# Nanobody design against a stress-response A/B barrel protein

The target is a stress-response A/B barrel domain-containing protein from Betaproteobacteria.

Target sequence: MITHVVLLKFKPGVSADSAAAREAHAAMCALPAKVPLIKAWKCGFNTTPDVSGWDYVLVSGFDSREALEAYFDHPDHLKVVALWEPISDLAFGDLDG

Starting nanobody, numbered sequentially along the chain: QVQLQESGGGLVQAGGSLRLSCVASGRSLISYEMVWFRQAPGKERKFVAAIWYWRENYAESVKGRFTISRDNAKNTVHLQMNSLKPEDTAVYYCHSRRRYSGEEYWGKGTQVTVSS

Predicted structure:
């Protein structure tokens, strides 16, 4: 089991209640139904943000590194990437377990 | 298999700009970590900039002057180099890797020469 964690920060001028942010969030939440490789999924707006903090959190789980890499290439994942890329900055990390 | 081809190098006056391109074969670049390195004569190859998905990282010496970007429609990564200085003179190499498999590729490099 690989836990894949993503943090996203909105770019200057982008608000969480903007149409772009709502669309990106909705698409993120819809991914597990479209991608069988996803074994665990929790995402949403950070409930404890600070002035230099991150706005959005994804915690996901996959059976293996191979499954995670296949997820990165999955067409439905790439559609979600296209929605987040123009509005955010990205950080990430992975855990075994 | 991924093949990388750099273009856009050349001779430019200090203070000028160049845009390097690196075309990758057959794959969406978003799933590859793409890196620009440079190597001046007699020196080791040094990190310049990297992009994975849209996370950008820069060497301190180029931050604010260089911008890495990705054009998924053309399967291409760019390095926009502004405010060029003579110390930016080097062969610039495009490098790609898959984060988890360790699969990696290098381009042959493109020469950038900044005259004073």
């Amino acid at each position: 089991m690989i836990t894949h964690v993503v943090l996203l920060k909105f770019k200057p001028g982008v608000s969480a209640d903007s149409a772009a942010a709502r669309e990106a969030h909705a698409a993120m939440c819809a991914l597990p139904a479209k991608v069988p490789l996803i074994k665990a999924w929790k995402c949403g707006f950070n409930t404890t943000p600070d002035v230099s903090g991150w706005d959005y959190v994804l915690v996901s789980g996959f059976d293996s590194r191979e499954a995670l890499e296949a997820y990165f290439d999955h067409p439905d994942h790439l559609k979600v990437v296209a929605l987040w890329e123009p509005i955010s900055d990205l950080a990430f990390g992975d855990l075994d377990g | 298999q991924v093949q990388l081809q750099e273009s856009g190098g050349g001779l430019v006056q200090a203070g000028g700009s160049l845009r390097l391109s690196c075309v990758a074969s057959g794959r969406s670049l978003i799933s590859y970590e793409m890196v620009w390195f440079r190597q001046a004569p007699g020196k080791e190859r040094k990190f310049v900039a990297a992009i994975w998905y849209w996370r950008e990282n820069y060497a301190e010496s180029v931050k604010g002057r260089f911008t890495i970007s990705r054009d998924n429609a053309k399967n291409t990564v760019h390095l926009q180099m502004n405010s060029l200085k003579p110390e930016d003179t080097a062969v610039y190499y495009c490098h790609s890797r898959r984060r988890y498999s360790g699969e990696e590729y290098w381009g042959k490099g493109t020469q950038v020469t900044v005259s004073s």

None of these binders has been made or assayed, so every structure and binding effect is a prediction.

Variant 1. The starting design, the first incumbent, takes three changes: isoleucine 30 to valine in CDR1, arginine 55 to tryptophan in CDR2 and arginine 98 to aspartate in CDR3. Ile30 touches target Leu78, Arg55 lies on target Leu90 and Phe92, and Arg98 forms salt bridges with target Glu69 and Asp73. The variant is predicted to bind far worse and is dropped. The modelled complex is too uncertain to show contacts, though placing an acid beside two target acids is a plausible cause.

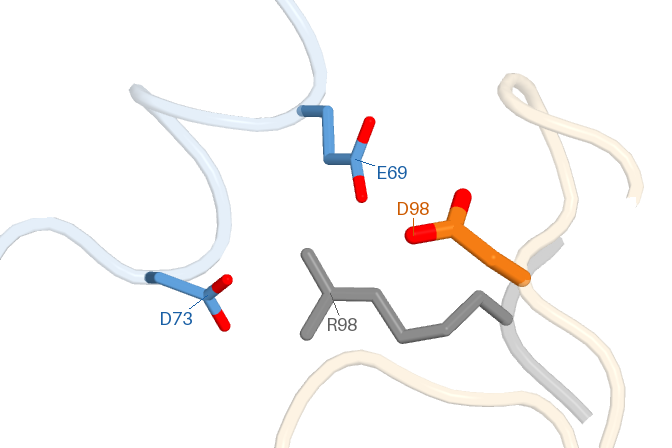
Arginine 98 to aspartate near target Glu69 and Asp73, with the old side chain gray, the new one orange and the target's residues blue. Throughout, dashed lines are the polar contacts of just the one model drawn; the description keeps to bonds found in a majority of the models.

Variant 2. The change is tyrosine 53 to phenylalanine in CDR2. Tyr53 rests against the target's helical residues Phe72, His77 and Val81 and hydrogen-bonds to the Phe72 backbone. This is predicted to improve binding greatly, and the variant becomes the incumbent. Phe53 keeps all three neighbors without the hydrogen bond, suggesting that burying the hydroxyl costs more than its bond repays.

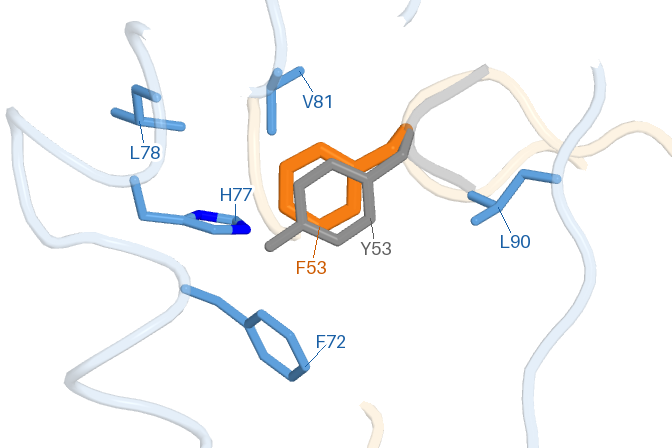
Tyrosine 53 to phenylalanine, with target Phe72, His77 and Val81.

Variant 3. In CDR2, the change is tryptophan 54 to isoleucine. Trp54 contacts target Leu8, Val81, Trp84, Glu85 and Leu90 and hydrogen-bonds to Ser88. Predicted binding is much worse, so Trp54 stays. Ile54 reaches only target Glu85, Ser88, Asp89 and Leu90. It is probably too short to fill the hydrophobic space between helix and sheet, and its side chain cannot donate a hydrogen bond.

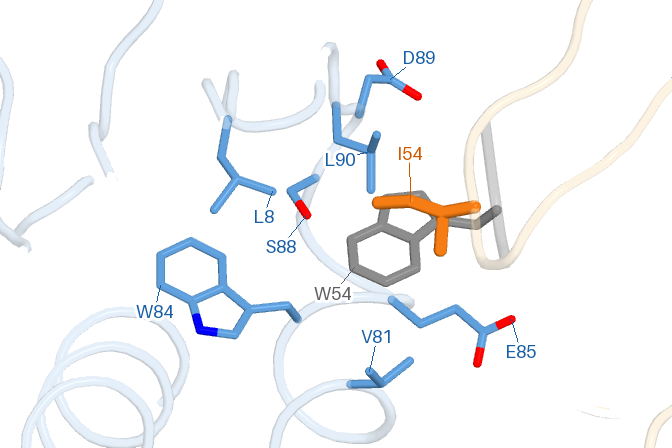
Tryptophan 54 to isoleucine, with target Leu8, Val81, Trp84, Ser88 and Leu90.

Variant 4. Arginine 55 to leucine is paired with arginine 99 to isoleucine in CDR3. Both arginines lie on target Phe92; Arg55 also touches Leu90, and the Arg99 backbone bonds to Glu69. The pair is predicted to improve binding, and both changes enter the incumbent. The contacts persist, and binder Arg98 gains a hydrogen bond to the target's Glu69 backbone. Neither replaced arginine had a salt bridge, so uncharged side chains likely suit this hydrophobic patch better, though their separate shares are unknown.

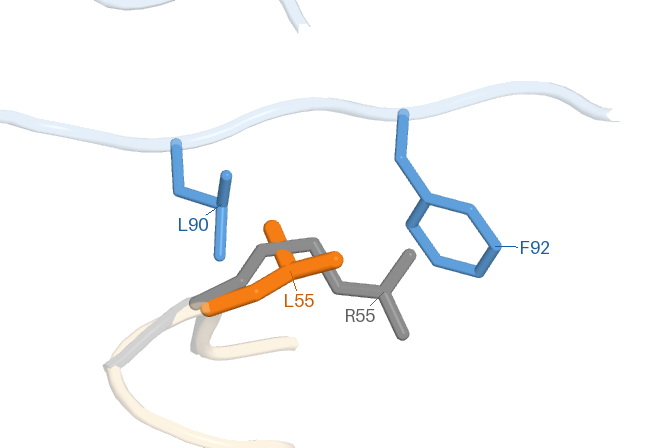
Arginine 55 to leucine, with target Leu90 and Phe92.

Variant 5. The changes are serine 31 to glutamine in CDR1 and tyrosine 100 to phenylalanine in CDR3. Ser31 touches target Phe72 and hydrogen-bonds to Asp73. Tyr100 lies along target Arg65, Leu68, Glu69 and Phe72 and hydrogen-bonds to Asp94. The variant is predicted to bind much worse and is set aside. Gln31 adds a bond to the target's Glu69 backbone, but Phe100 loses Phe72 and the Asp94 bond, while binder Arg98 and Ile99 each lose a hydrogen bond to Glu69. Either change could be unsettling CDR3.

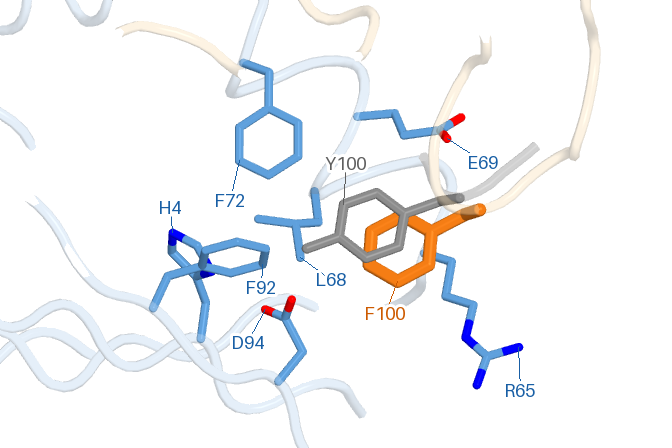
Tyrosine 100 to phenylalanine, with target Leu68, Glu69, Phe72 and Asp94.

Variant 6. This combines leucine 55 to methionine, tyrosine 100 to phenylalanine and serine 101 to threonine. Leu55 covers target Leu90 and Phe92, Tyr100 bonds to Asp94, and the Ser101 backbone bonds to Glu69. Together they are predicted to impair binding, and the incumbent stands. Met55 and Phe100 preserve the packing, and Thr101 touches target Arg65, Glu66 and Glu69. However, the Asp94 bond goes, as do hydrogen bonds from binder positions 98 and 101 to Glu69, which may explain the decline.

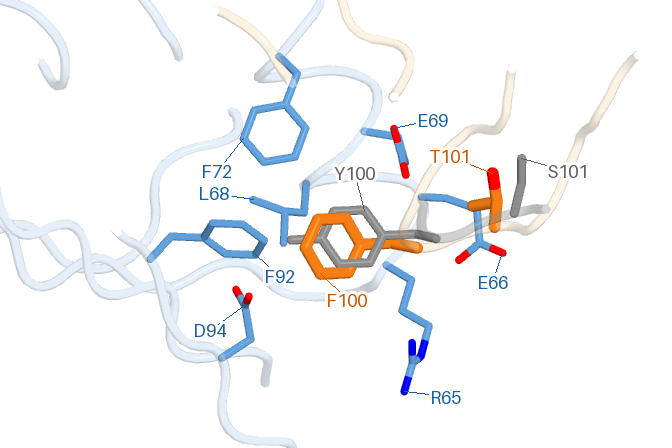
Tyrosine 100 to phenylalanine and serine 101 to threonine, with target Arg65, Glu69 and Asp94.

Variant 7. The change is phenylalanine 53 to asparagine, replacing the ring that meets target Phe72, His77 and Val81. It is predicted to impair binding severely and is not kept. Asn53 only grazes target Leu90, so a small polar amide apparently leaves this largely nonpolar site unfilled.

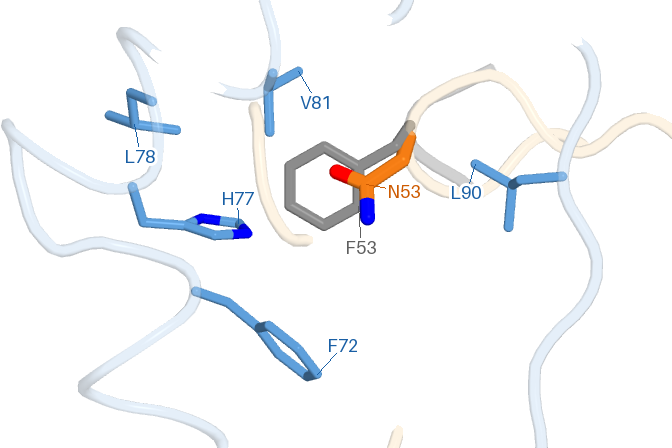
Phenylalanine 53 to asparagine, with target Phe72, His77, Val81 and Leu90.

Variant 8. The changes are leucine 29 to threonine in CDR1, with tryptophan 52 to phenylalanine and glutamate 56 to threonine in CDR2. Trp52 contacts target Phe72, Leu90 and Phe92, while the other two have no lasting target contact. This variant is predicted to bind better and takes over as incumbent. Phe52 keeps both target phenylalanines but not Leu90, the threonines make no stable contact, and binder Arg98 loses its bond to the target's Glu69 backbone. The contacts do not explain the gain, and no single change can be credited.

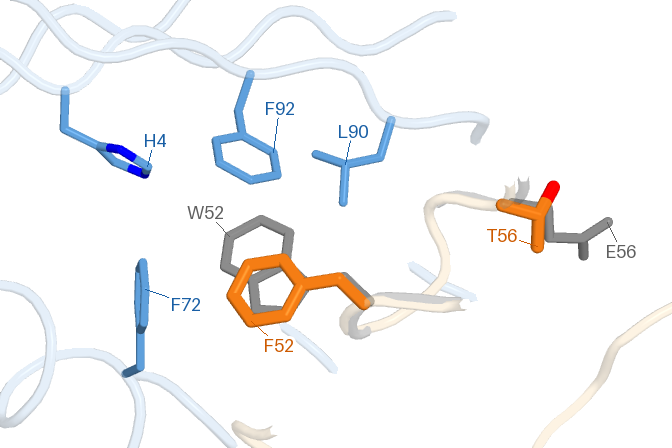
Tryptophan 52 to phenylalanine and glutamate 56 to threonine, with target Phe72, Leu90 and Phe92.

Variant 9. Isoleucine 30 to tyrosine comes with serine 101 to tyrosine. Ile30 rests on target Leu78, and the Ser101 backbone bonds to Glu69. Binding is predicted to be worse, and neither is retained. Tyr30 adds target Val81 and a hydrogen bond to Glu85, while Tyr101 lies against Glu66 and Glu69 without the backbone bond. That loss may outweigh the added contacts.

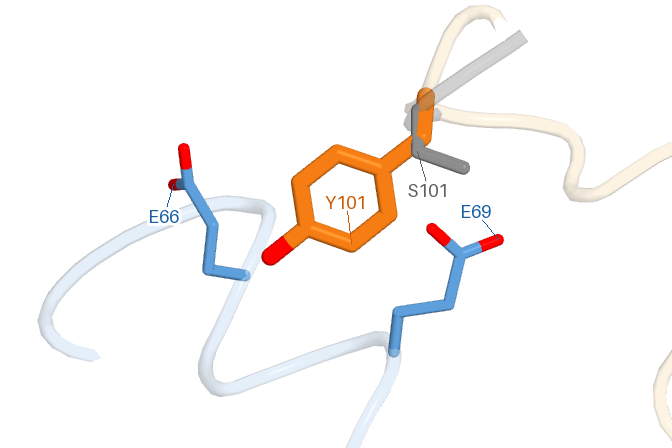
Serine 101 to tyrosine, with target Glu66 and Glu69.

Variant 10. The change is tyrosine 100 to lysine, at the ring spanning target Arg65, Leu68, Glu69, Phe72 and Asp94. It is predicted to impair binding sharply, so Tyr100 remains. Lys100 forms a salt bridge with target Asp94 but loses Leu68 and Phe72, and binder Ile99 lets go of Glu69 and Phe92. A charge pair seems a poor substitute for the ring's packing.

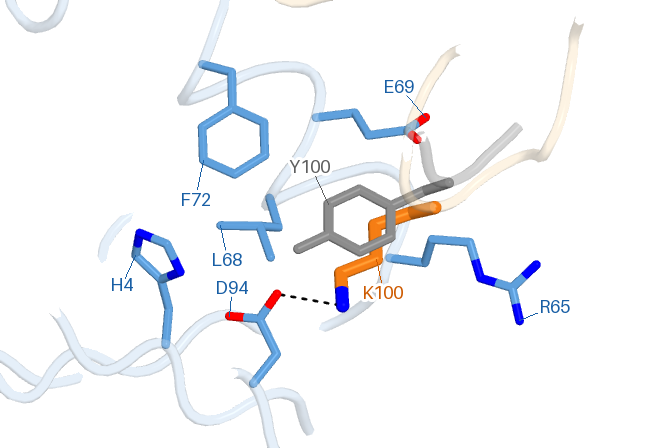
Tyrosine 100 to lysine, with target Leu68, Phe72 and Asp94.

Variant 11. The changes are isoleucine 30 to leucine, phenylalanine 53 to tyrosine and isoleucine 99 to leucine. The old residues touch target Leu78, the Phe72 site, and Glu69 and Phe92, respectively. The result is predicted to bind far worse and is discarded. Both leucines keep those contacts, though binder Tyr100 packs less against target Asp94. Tyr53 hydrogen-bonds to target His77 and the Phe72 backbone but packs only against Val81. Given variant 2, the restored hydroxyl is the leading suspect.

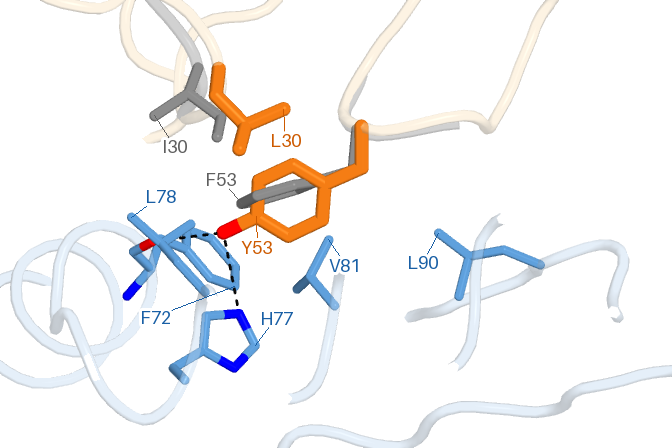
Phenylalanine 53 to tyrosine and isoleucine 30 to leucine, with target Phe72, His77, Leu78 and Val81.

Variant 12. This tries isoleucine 30 to threonine, phenylalanine 52 to leucine and isoleucine 99 to phenylalanine. Ile30 meets target Leu78, Phe52 meets Phe72 and Phe92, and Ile99 meets Glu69 and Phe92. Predicted binding is much worse, leaving the incumbent in place. Thr30 and Phe99 hardly reach the target, Leu52 keeps only Phe92, and binder Tyr100 loses target Glu69 and Phe72. The new shapes probably loosen packing across all three loops.

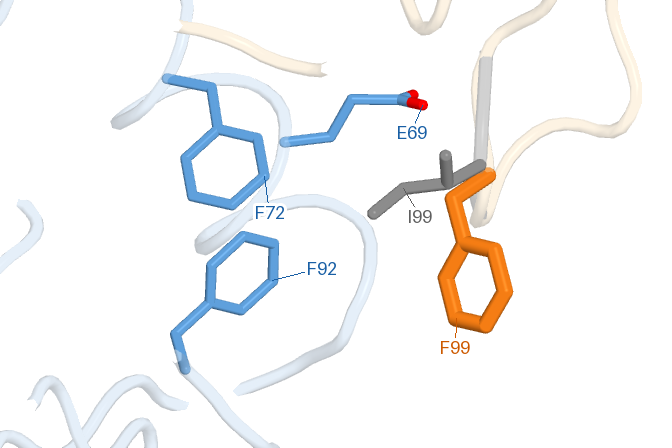
Isoleucine 99 to phenylalanine, with target Glu69, Phe72 and Phe92.

Variant 13. The changes are arginine 27 to serine in CDR1, phenylalanine 53 to leucine and arginine 98 to tyrosine. Arg27 has no consistent contact, Phe53 sits among target Phe72, His77 and Val81, and Arg98 pairs with Glu69 and Asp73. They are predicted to impair binding heavily and are dropped. Ser27 and Tyr98 make no lasting contact, and Leu53 touches target Phe72 and Leu90. Binder Thr29 and Ile30 take over Ser31's contacts, and Ile99 loses its bond to target Glu69. The missing salt bridges and ring both likely contribute.

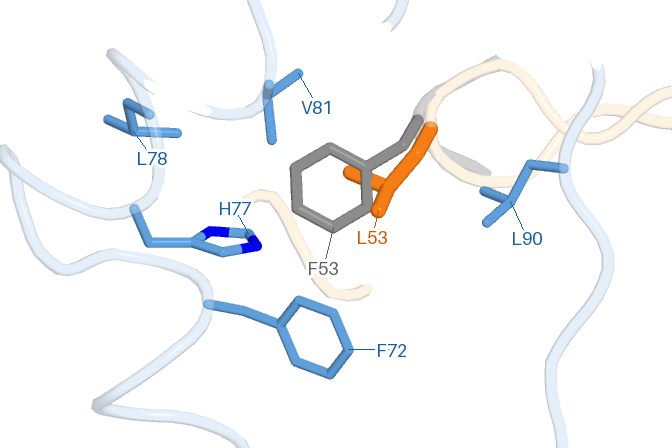
Phenylalanine 53 to leucine, with target Phe72, His77, Val81 and Leu90.

Variant 14. This combines serine 31 to glycine, phenylalanine 53 to asparagine and isoleucine 99 to valine. Ser31 bonds to target Asp73, Ser31 and Phe53 both touch Phe72, and Ile99 touches Phe92. The variant is predicted to bind far worse and is not adopted. Gly31 and Asn53 only brush the target, and Val99 loses Phe92. Judging by variant 7, Asn53 alone could account for this.

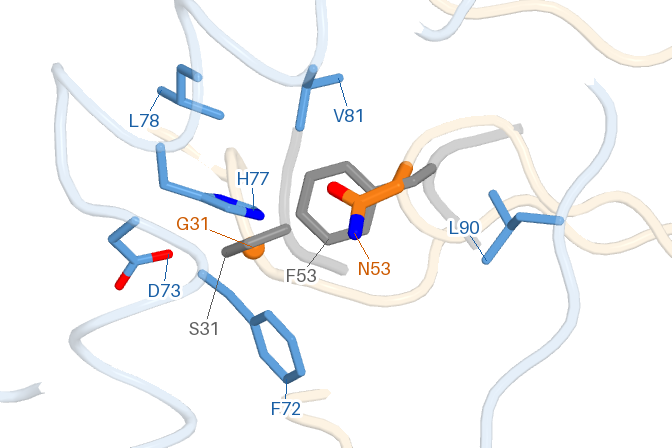
Phenylalanine 53 to asparagine and serine 31 to glycine, with target Phe72, Asp73 and His77.

Variant 15. Isoleucine 30 to serine accompanies isoleucine 99 to leucine, altering the residues on target Leu78 and Phe92, respectively. The pair is predicted to impair binding, so both isoleucines stay. Ser30 scarcely reaches Leu78, probably giving up useful hydrophobic contact. Leu99 keeps its contacts, but binder Tyr100 packs less against target Asp94, as in variant 11.

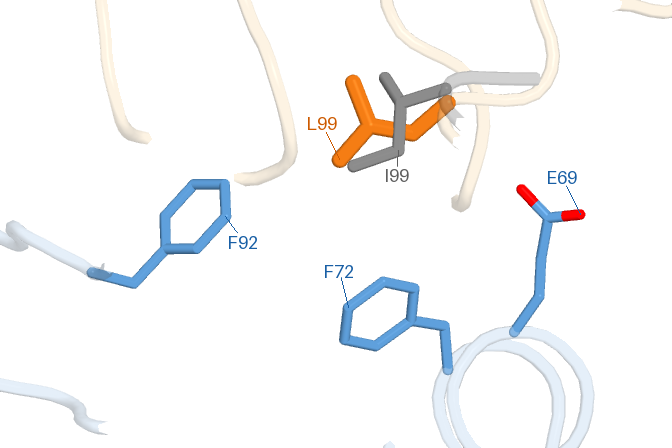
Isoleucine 99 to leucine, with target Glu69, Phe72 and Phe92.

Variant 16. The changes are phenylalanine 53 to valine and tyrosine 100 to leucine. Both rings touch target Phe72, and Tyr100 also bonds to Asp94. This variant is predicted to bind much worse, and the incumbent holds. Val53 keeps only target Val81, Leu100 loses Phe72 and Asp94, and binder Ile99 loses Glu69 and Phe92. These aliphatic side chains seem too small to replace the rings.

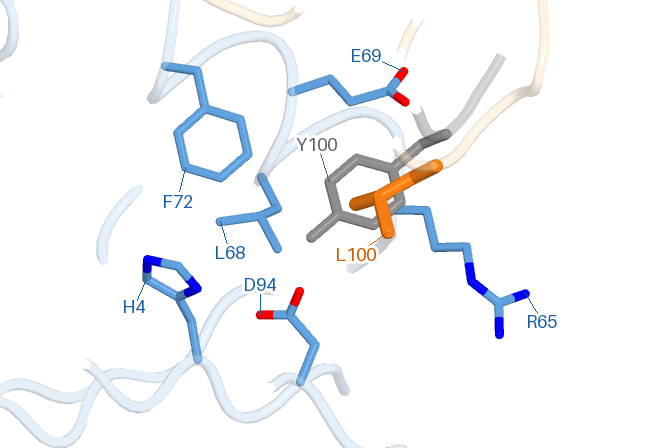
Tyrosine 100 to leucine, with target Leu68, Phe72 and Asp94.

The best design is variant 8, which carries Thr29, Phe52, Phe53, Leu55, Thr56 and Ile99. It is predicted to bind far better than the start, with a confidently modelled interface.

Final sequence: QVQLQESGGGLVQAGGSLRLSCVASGRSTISYEMVWFRQAPGKERKFVAAIFFWLTNYAESVKGRFTISRDNAKNTVHLQMNSLKPEDTAVYYCHSRRIYSGEEYWGKGTQVTVSS

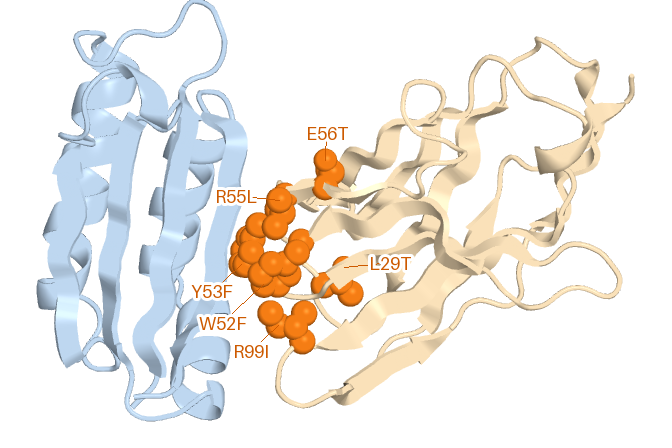
The final complex, with the target pale blue, the binder pale orange and side chains that differ from the start as orange spheres.

The predictions favor a hydrophobic core in the binder's CDR2. Phe53 fits against target Phe72, His77 and Val81, and Trp54 reaches toward Leu8 and Trp84. In CDR3, Tyr100 packs on the target helix and bonds to Asp94. Single changes support these three choices.

Evidence for the rest comes from combined changes. It favors binder Phe52, Leu55 and Ile99 around target Phe92, Ile30 on Leu78, Arg98 against Glu69 and Asp73, and small serines at 31 and 101 bonding to those acids. The predictions argue against a hydroxyl on the ring at 53, non-aromatic residues at 53, 54 or 100, loss of the positive charge at 98, and trading close packing for an extra polar bond.